The target is a tetratricopeptide repeat protein from Deinococcus.

Target sequence: MKPSLSAAADALHTAEQAWAAGKPQRARPQLEQALDLLTRLRPSQDRDALLARTHLGLHQLSEQAGQQGRSERHLRWGVSYARTAGDGAVRTYAQEMWNRWQSHSRQ

Starting nanobody, numbered sequentially along the chain: EVQLVESGGGLVQTGDSLRLSCAASGSVSSISDWAWFRQAPGKQRELVARVDSDGNAYYADFAKVRFTISRDTAKQTVYLQMSSLRPEDTAVYYCAVQRGSSDYWGQGTQVTVSS

Predicted structure:
Amino acid sequence: MKPSLSAAADALHTAEQAWAAGKPQRARPQLEQALDLLTRLRPSQDRDALLARTHLGLHQLSEQAGQQGRSERHLRWGVSYARTAGDGAVRTYAQEMWNRWQSHSRQ
Amino acid sequence: EVQLVESGGGLVQTGDSLRLSCAASGSVSSISDWAWFRQAPGKQRELVARVDSDGNAYYADFAKVRFTISRDTAKQTVYLQMSSLRPEDTAVYYCAVQRGSSDYWGQGTQVTVSS
Repeated sequence: MKPSLSAAADALHTAEQAWAAGKPQRARPQLEQALDLLTRLRPSQDRDALLARTHLGLHQLSEQAGQQGRSERHLRWGVSYARTAGDGAVRTYAQEMWNRWQSHSRQ
Repeated sequence: EVQLVESGGGLVQTGDSLRLSCAASGSVSSISDWAWFRQAPGKQRELVARVDSDGNAYYADFAKVRFTISRDTAKQTVYLQMSSLRPEDTAVYYCAVQRGSSDYWGQGTQVTVSS
């Protein structure tokens, strides 16, 4: 598939629907596809907004699967991209997830 | 697969400068973003700086005046130039990259800043 913002957004949307339906095994490949598409695009605020949302989705999946190392790495990338996304809602969401994670994480 | 090796850490005094290096090897041509993170004792790992494939850099607030991230694409190496170091900069510094759907992390290099 040729990388584009719209192709990545479609994969992300599909993943979000699968997650909402309780099907994490179907969500993960779509999130990974979105990451692959986005990382091949030229940097932009729109790319970073989608990267942030995608990483935050992978963080949630990894948390549910007990994959603490993967969960932490995705959260850190997600917060980083959220800061360059140019989208206040994405930045706020990333901060809320970071705060929640720190309040429940082990040292 | 990408392998990352950090170097350049050490013990320095307040006010000193250090330059950290991170050399990447393996499947390096598709790396989209390079970053430095740090972890102080008893704290969570935090972003220091990130540079994208266009060379645009983003810095955490604590780093934005005193630190500079840069890339040498010919050497597949990223640098963190740290100036005016303070005791609160004491941490293990980690290099990380985003490549496709995968990320890779180095083992870290210790920076200790004494008063």

All structures and outcomes described here are computational predictions, and none has been measured in the laboratory.

The first step makes the swap Asp52Trp in the binder's CDR2, and the modelled interface deteriorates. Aspartate rests against target Pro43; tryptophan keeps that contact and also reaches Thr84. However, binder Asp54 loses its salt bridge to target Arg42, and binder Phe37 leaves target Arg76. These losses probably outweigh the added surface, and the starting design remains the parent, the best design so far.

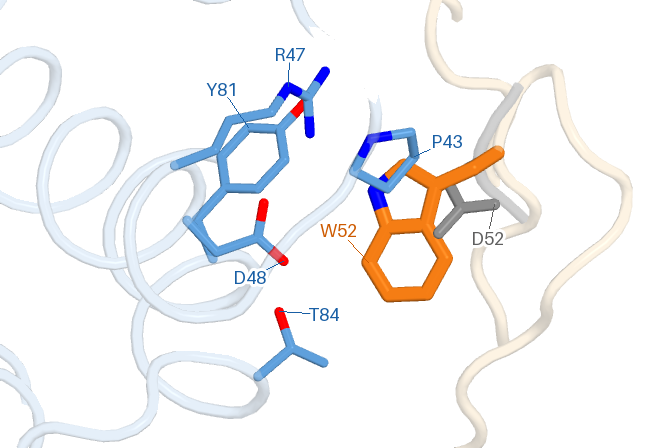
Asp52Trp near target Pro43, Arg47 and Thr84, with the old side chain gray, the new one orange and target residues blue. Only one of the repeated predictions is pictured each time, with dashes for its possible hydrogen bonds; the discussion ignores those that don't recur across predictions.

With Val97Leu in CDR3, the design ranks about level with the parent. Either side chain only grazes target Trp77, so the extra carbon appears to have little to act on. Elsewhere, binder Ile31 meets target Arg40 while binder Ser32 parts from target Thr39. The swap is not kept.

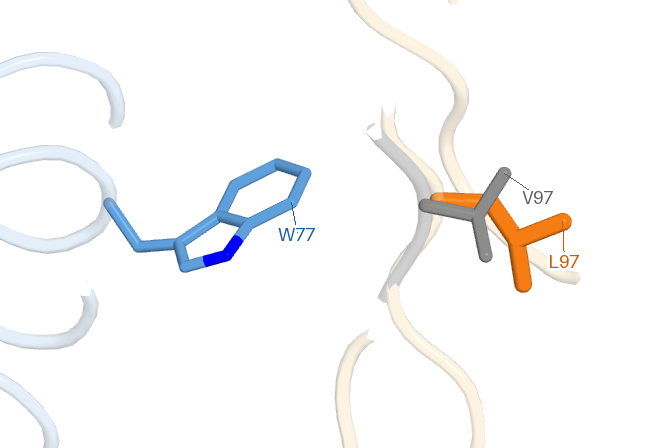
Val97Leu beside target Trp77.

Asp103Ala, also in CDR3, ranks far lower. The parent's aspartate lies against target Arg73 and Trp77, forming a salt bridge with the first and a hydrogen bond with the second. A methyl group can make neither bond, which is a likely cause, although the variant cannot be placed reliably on the target and its contacts are unknown.

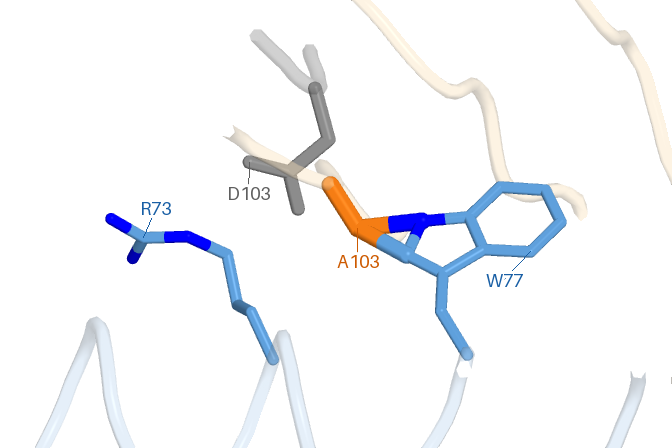
Asp103Ala with target Arg73 and Trp77.

The next step, Asp52Glu, lowers the ranking. The longer acid still touches target Pro43 and gains a salt bridge to Arg47, but it also approaches the negative charge of target Asp48. As with tryptophan, binder Asp54 and Phe37 lose their contacts with target Arg42 and Arg76, respectively. The shared losses suggest that enlarging residue 52 disturbs how the binder sits, even when the charge is preserved.

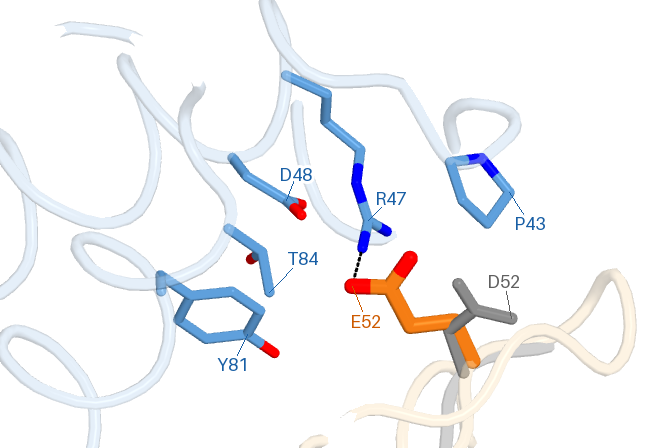
Asp52Glu among target Pro43, Arg47 and Asp48.

The modelled interface deteriorates with Ala96Tyr, at the base of CDR3. Tyrosine lies against target Trp77 as alanine does, without finding another partner. Binder Ile31 gains contacts with target Arg40 and Leu41, but binder Ser32, Leu47 and Ser101 separate from target Thr39, Ser80 and Leu35, respectively. Such scattered changes suggest that the binder shifts to accommodate the ring.

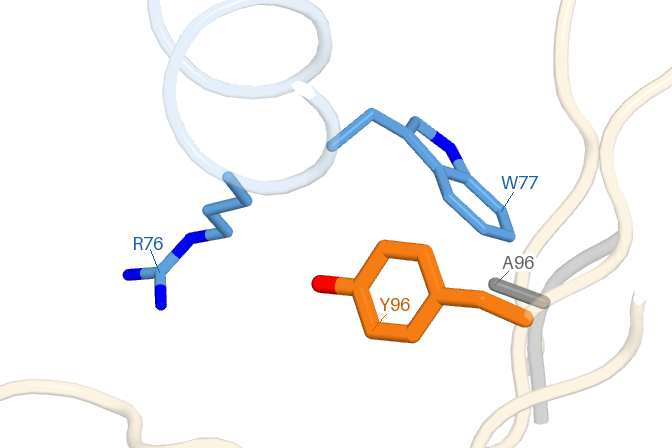
Ala96Tyr next to target Arg76 and Trp77.

Asp103Glu ranks lower than the parent. Glutamate preserves the salt bridge to target Arg73 but gives up both the hydrogen bond and the packing with target Trp77, which also loses its contact with binder Ala96. Charge alone therefore seems insufficient: one more methylene apparently puts the carboxylate where it cannot serve both partners.

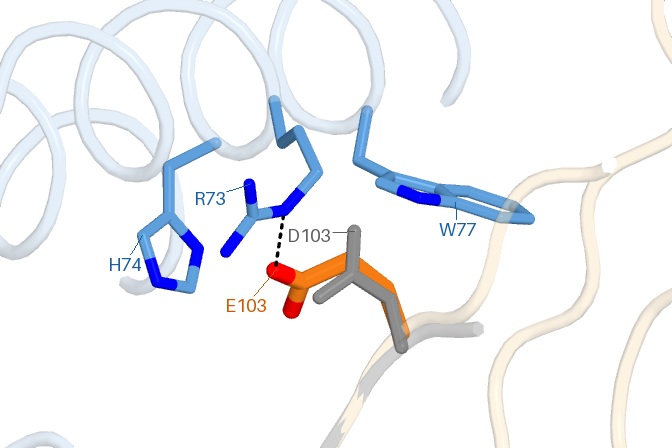
Asp103Glu with target Arg73, His74 and Trp77.

In CDR2, Arg50Ser makes the modelled interface deteriorate sharply. Arginine hydrogen-bonds to target Ser80, at both backbone and side chain, and to Thr84, while leaning on Tyr81. Serine is probably too short to span this network, and the variant has no dependable predicted placement. The bonds appear to be worth more than any repulsion between binder Arg50 and the nearby target Arg47.

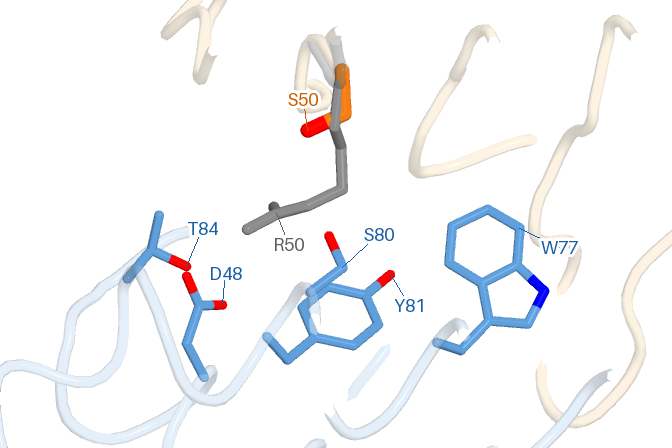
Arg50Ser, with the variant laid onto the parent's pose, near target Ser80, Tyr81 and Thr84.

The step to Asp103Ile gives a lower-ranking design. Isoleucine settles against target His55 and Trp77 but cannot reproduce the salt bridge to Arg73 or the hydrogen bond to Trp77. Binder Asp33 and Phe37 also come to touch target Trp77, and binder Arg50 presses on target Ser80. This packing may explain why the cost is smaller than with alanine, though it does not seem to replace the polar bonds.

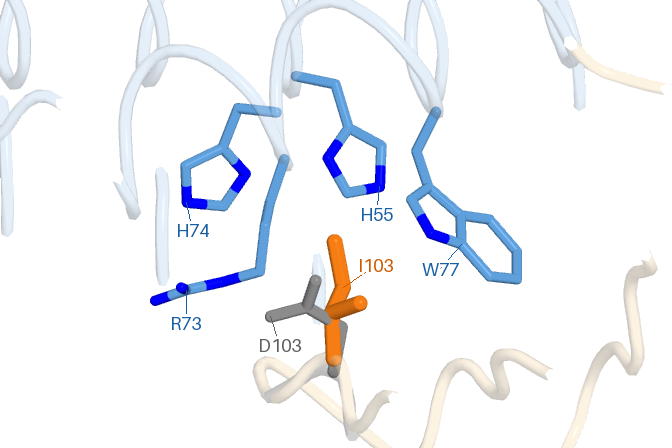
Asp103Ile among target His55, Arg73 and Trp77.

Gly100Asn in CDR3 ranks lower. Glycine only brushes target Leu35, Asp36 and Thr39, whereas the variant makes a backbone hydrogen bond with Thr39. The contacts do not explain the decline. One possibility is that the loop relies on a backbone conformation that glycine adopts more easily.

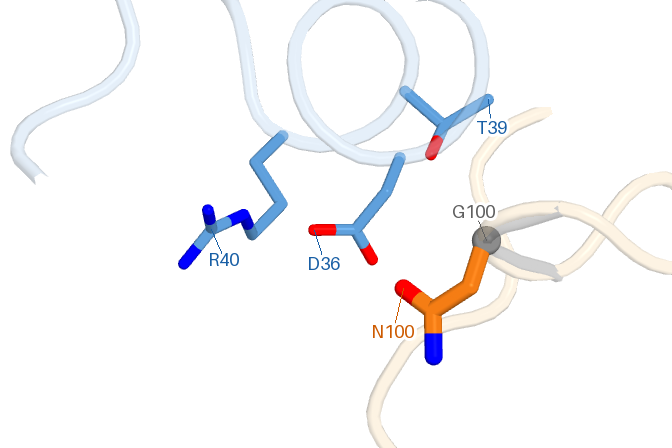
Gly100Asn near target Asp36, Thr39 and Arg40.

A large deterioration of the modelled interface follows Asp103Tyr. The swap removes the carboxylate that links target Arg73 and Trp77, and no trustworthy arrangement of the complex emerges. The ring may be too bulky to find the alternative packing available to isoleucine. Aspartate outranks all four replacements and stays in the parent.

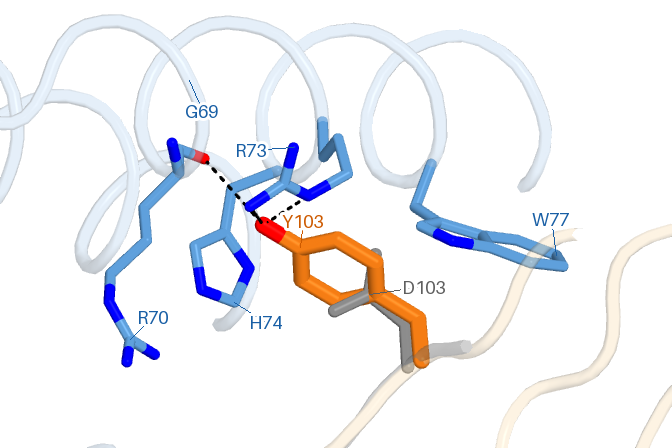
Asp103Tyr with target Arg70, Arg73, His74 and Trp77.

With Ile31Leu in CDR1, the modelled interface improves. Isoleucine has no consistent contact with the target, whereas leucine lies against target Arg40. Moving the branch one carbon farther from the backbone plausibly helps it meet the nonpolar stretch of that arginine. Binder Ser32 and Ser101 lose their contacts with target Thr39 and Leu35, an apparently affordable exchange, and this variant becomes the parent.

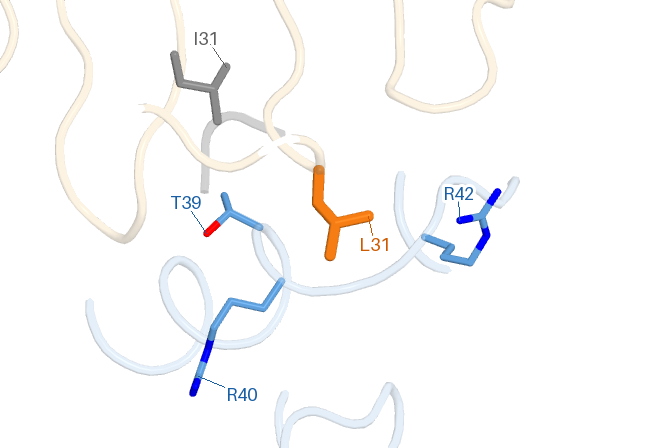
Ile31Leu, with the old binder laid onto the new pose, beside target Thr39, Arg40 and Arg42.

Gln98Asp in CDR3 ranks higher than this new parent and is carried forward. Glutamine hydrogen-bonds to target His55 and Tyr81, and aspartate keeps both bonds while still resting on Trp77 and Tyr81. Around it, binder Leu31 gains target Leu41, and binder Arg50 adds packing against target Trp77 and Ser80. In exchange, binder Asp33 loses its hydrogen bond to Tyr81, and binder Ala96 and Asp103 ease away from Trp77. A shorter, charged acceptor may hold the same two partners while letting the other loops seat better.

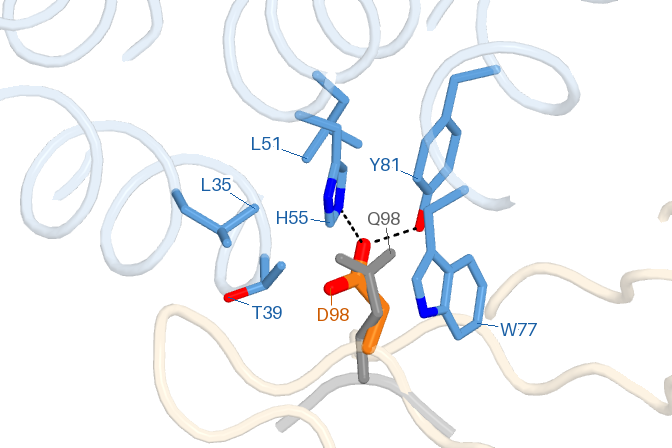
Gln98Asp among target Thr39, His55, Trp77 and Tyr81.

At the same position, Asp98Leu makes the modelled interface deteriorate. Leucine touches target Thr39, His55, Trp77 and Tyr81, but its side chain cannot form hydrogen bonds. Binder Asp33 and Ala96 recover the interactions lost in the previous step, while binder Leu31 lets go of target Leu41. Although aromatic rings line this site, it seems to reward bonding to their polar groups over hydrophobic filling.

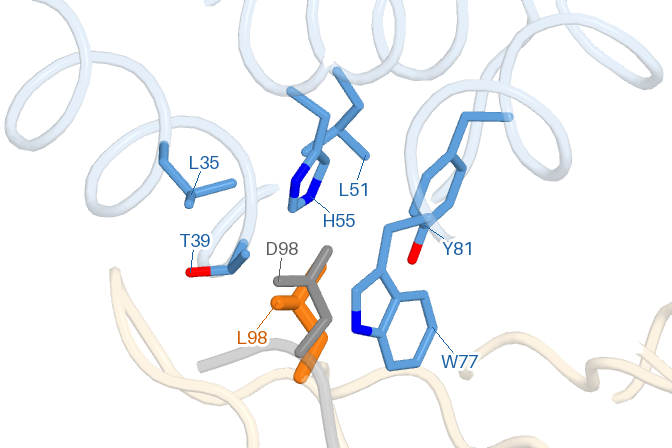
Asp98Leu among target Thr39, His55, Trp77 and Tyr81.

Ser29Thr in CDR1 leaves the ranking essentially unchanged. Both small hydroxyl residues make only glancing contact with target Thr39. New packing of binder Ala96 with target Trp77, and of binder Asp103 with target Arg73, brings no clear benefit, so the parent keeps serine.

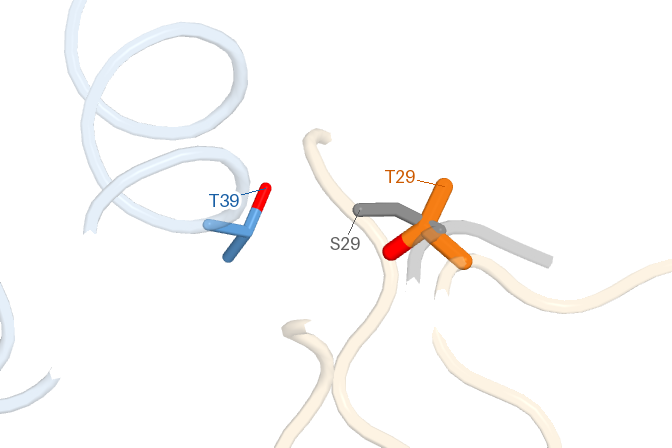
Ser29Thr beside target Thr39.

The design carrying Arg50Trp ranks far lower. In the parent, arginine now lies along target Trp77, Ser80 and Tyr81 while hydrogen-bonding to Ser80 and Thr84; for the variant, the prediction settles on no reliable complex. Since a small polar residue and a large aromatic one both fare badly, the position probably depends on arginine's combination of flexible reach and several hydrogen-bond donors.

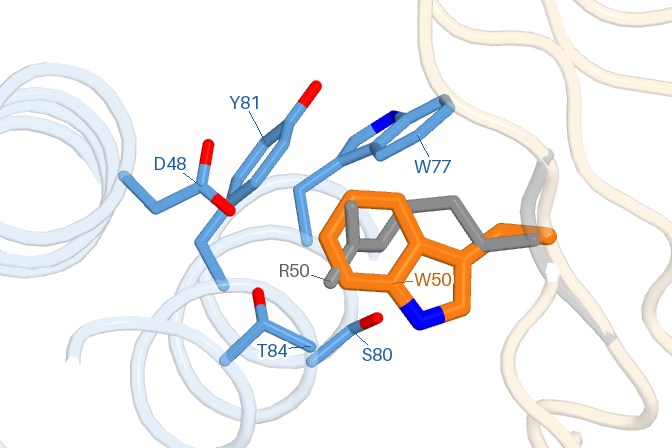
Arg50Trp, with the variant laid onto the parent's pose, near target Trp77, Ser80, Tyr81 and Thr84.

The modelled interface deteriorates with Asp98Glu. Glutamate keeps the hydrogen bond to target Tyr81 and touches His55 and Trp77, but no longer bonds to His55. Binder Asp33 regains its bond to Tyr81 and binder Asp103 meets target Arg73, while binder Leu31 loses target Leu41. With the charge unchanged, the comparison suggests that aspartate's shorter length matters here.

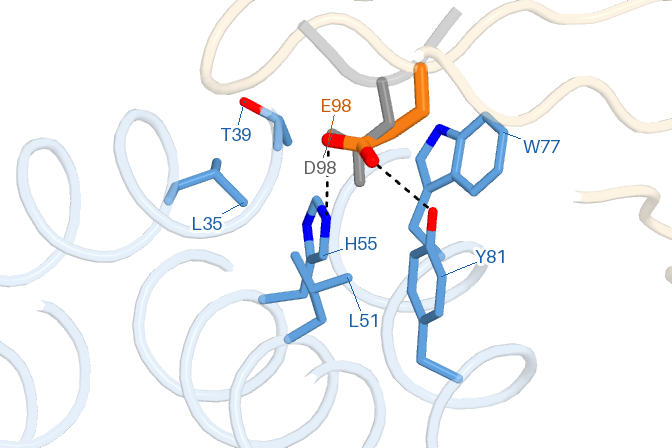
Asp98Glu with target His55, Trp77 and Tyr81.

Ala96Leu improves the modelled interface and joins the parent. Alanine by now scarcely reaches target Trp77, whereas leucine fits against both Trp77 and Arg73. A salt bridge also appears between binder framework residue Arg45 and target Glu72. Leucine seems to fill space that alanine leaves open without the disruption seen with tyrosine, although tyrosine was tried in an earlier parent.

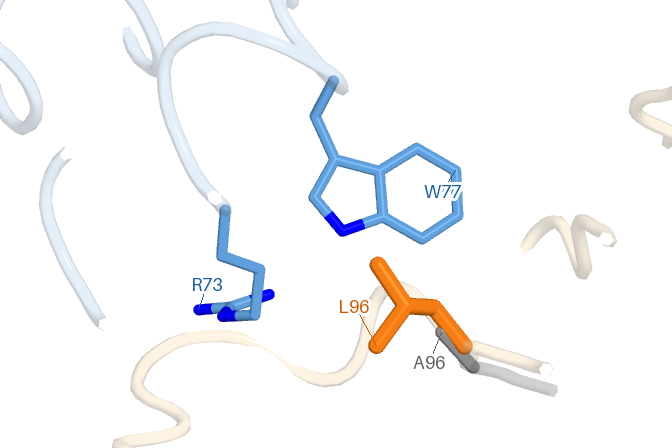
Ala96Leu next to target Arg73 and Trp77.

Tyr58Phe in CDR2 ranks about the same as the parent and is not adopted. Either ring rests on target Arg83 and Thr84, suggesting that the hydroxyl contributes little. Binder Arg45 comes close to the like-charged target Arg76, with no evident net cost.

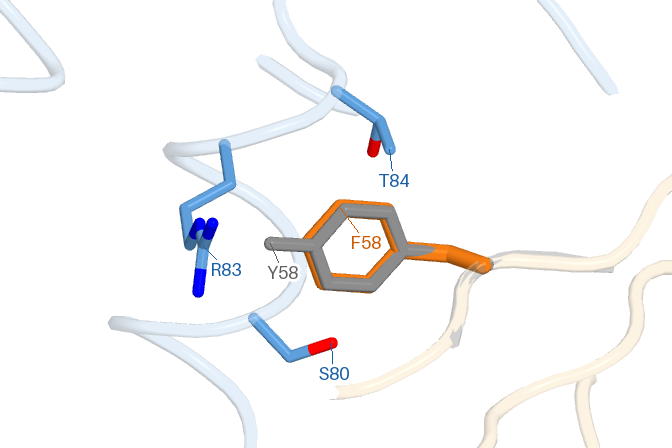
Tyr58Phe near target Ser80, Arg83 and Thr84.

The best design overall is Ile31Leu + Gln98Asp + Ala96Leu. It ranks far higher than the starting nanobody, and its interface is predicted with confidence.

Final sequence: EVQLVESGGGLVQTGDSLRLSCAASGSVSSLSDWAWFRQAPGKQRELVARVDSDGNAYYADFAKVRFTISRDTAKQTVYLQMSSLRPEDTAVYYCLVDRGSSDYWGQGTQVTVSS

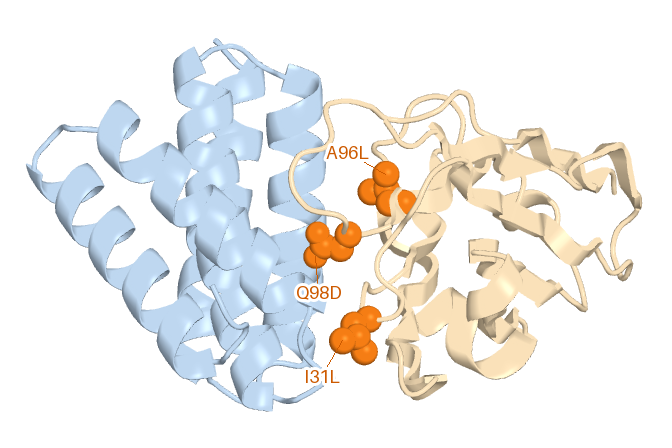
The whole final complex, with the target pale blue, the binder pale orange and the side chains from Ile31Leu + Gln98Asp + Ala96Leu as orange spheres.

Against this target, the predictions favor a binder that surrounds the helical face bearing Arg73, Trp77, Ser80, Tyr81 and Thr84 with precisely placed polar groups. Binder position 50 calls for arginine, which bonds to target Ser80 and Thr84, and position 98 for a short acid that engages both target His55 and Tyr81. Aspartate is also preferred at 103, though that evidence comes from the starting design, and the residue is not among the final design's steady contacts. Binder Asp33 and Asp54 pair with target Arg47 and Arg42, but no swap probes them directly.

The favored nonpolar additions are moderate in size: leucine at binder position 31, against target Arg40 to Arg42, and leucine at 96, against target Arg73 and Trp77. Tyrosine and phenylalanine serve about equally at 58, and conservative swaps at 29 and 97 make little difference. The predictions disfavor enlarging binder Asp52, placing tyrosine at 96 or asparagine at 100, giving up Arg50, and lengthening or removing the acids at 98 and 103. Even aspartate to glutamate ranks lower at all three positions where it is tried, so side-chain length appears to matter alongside charge.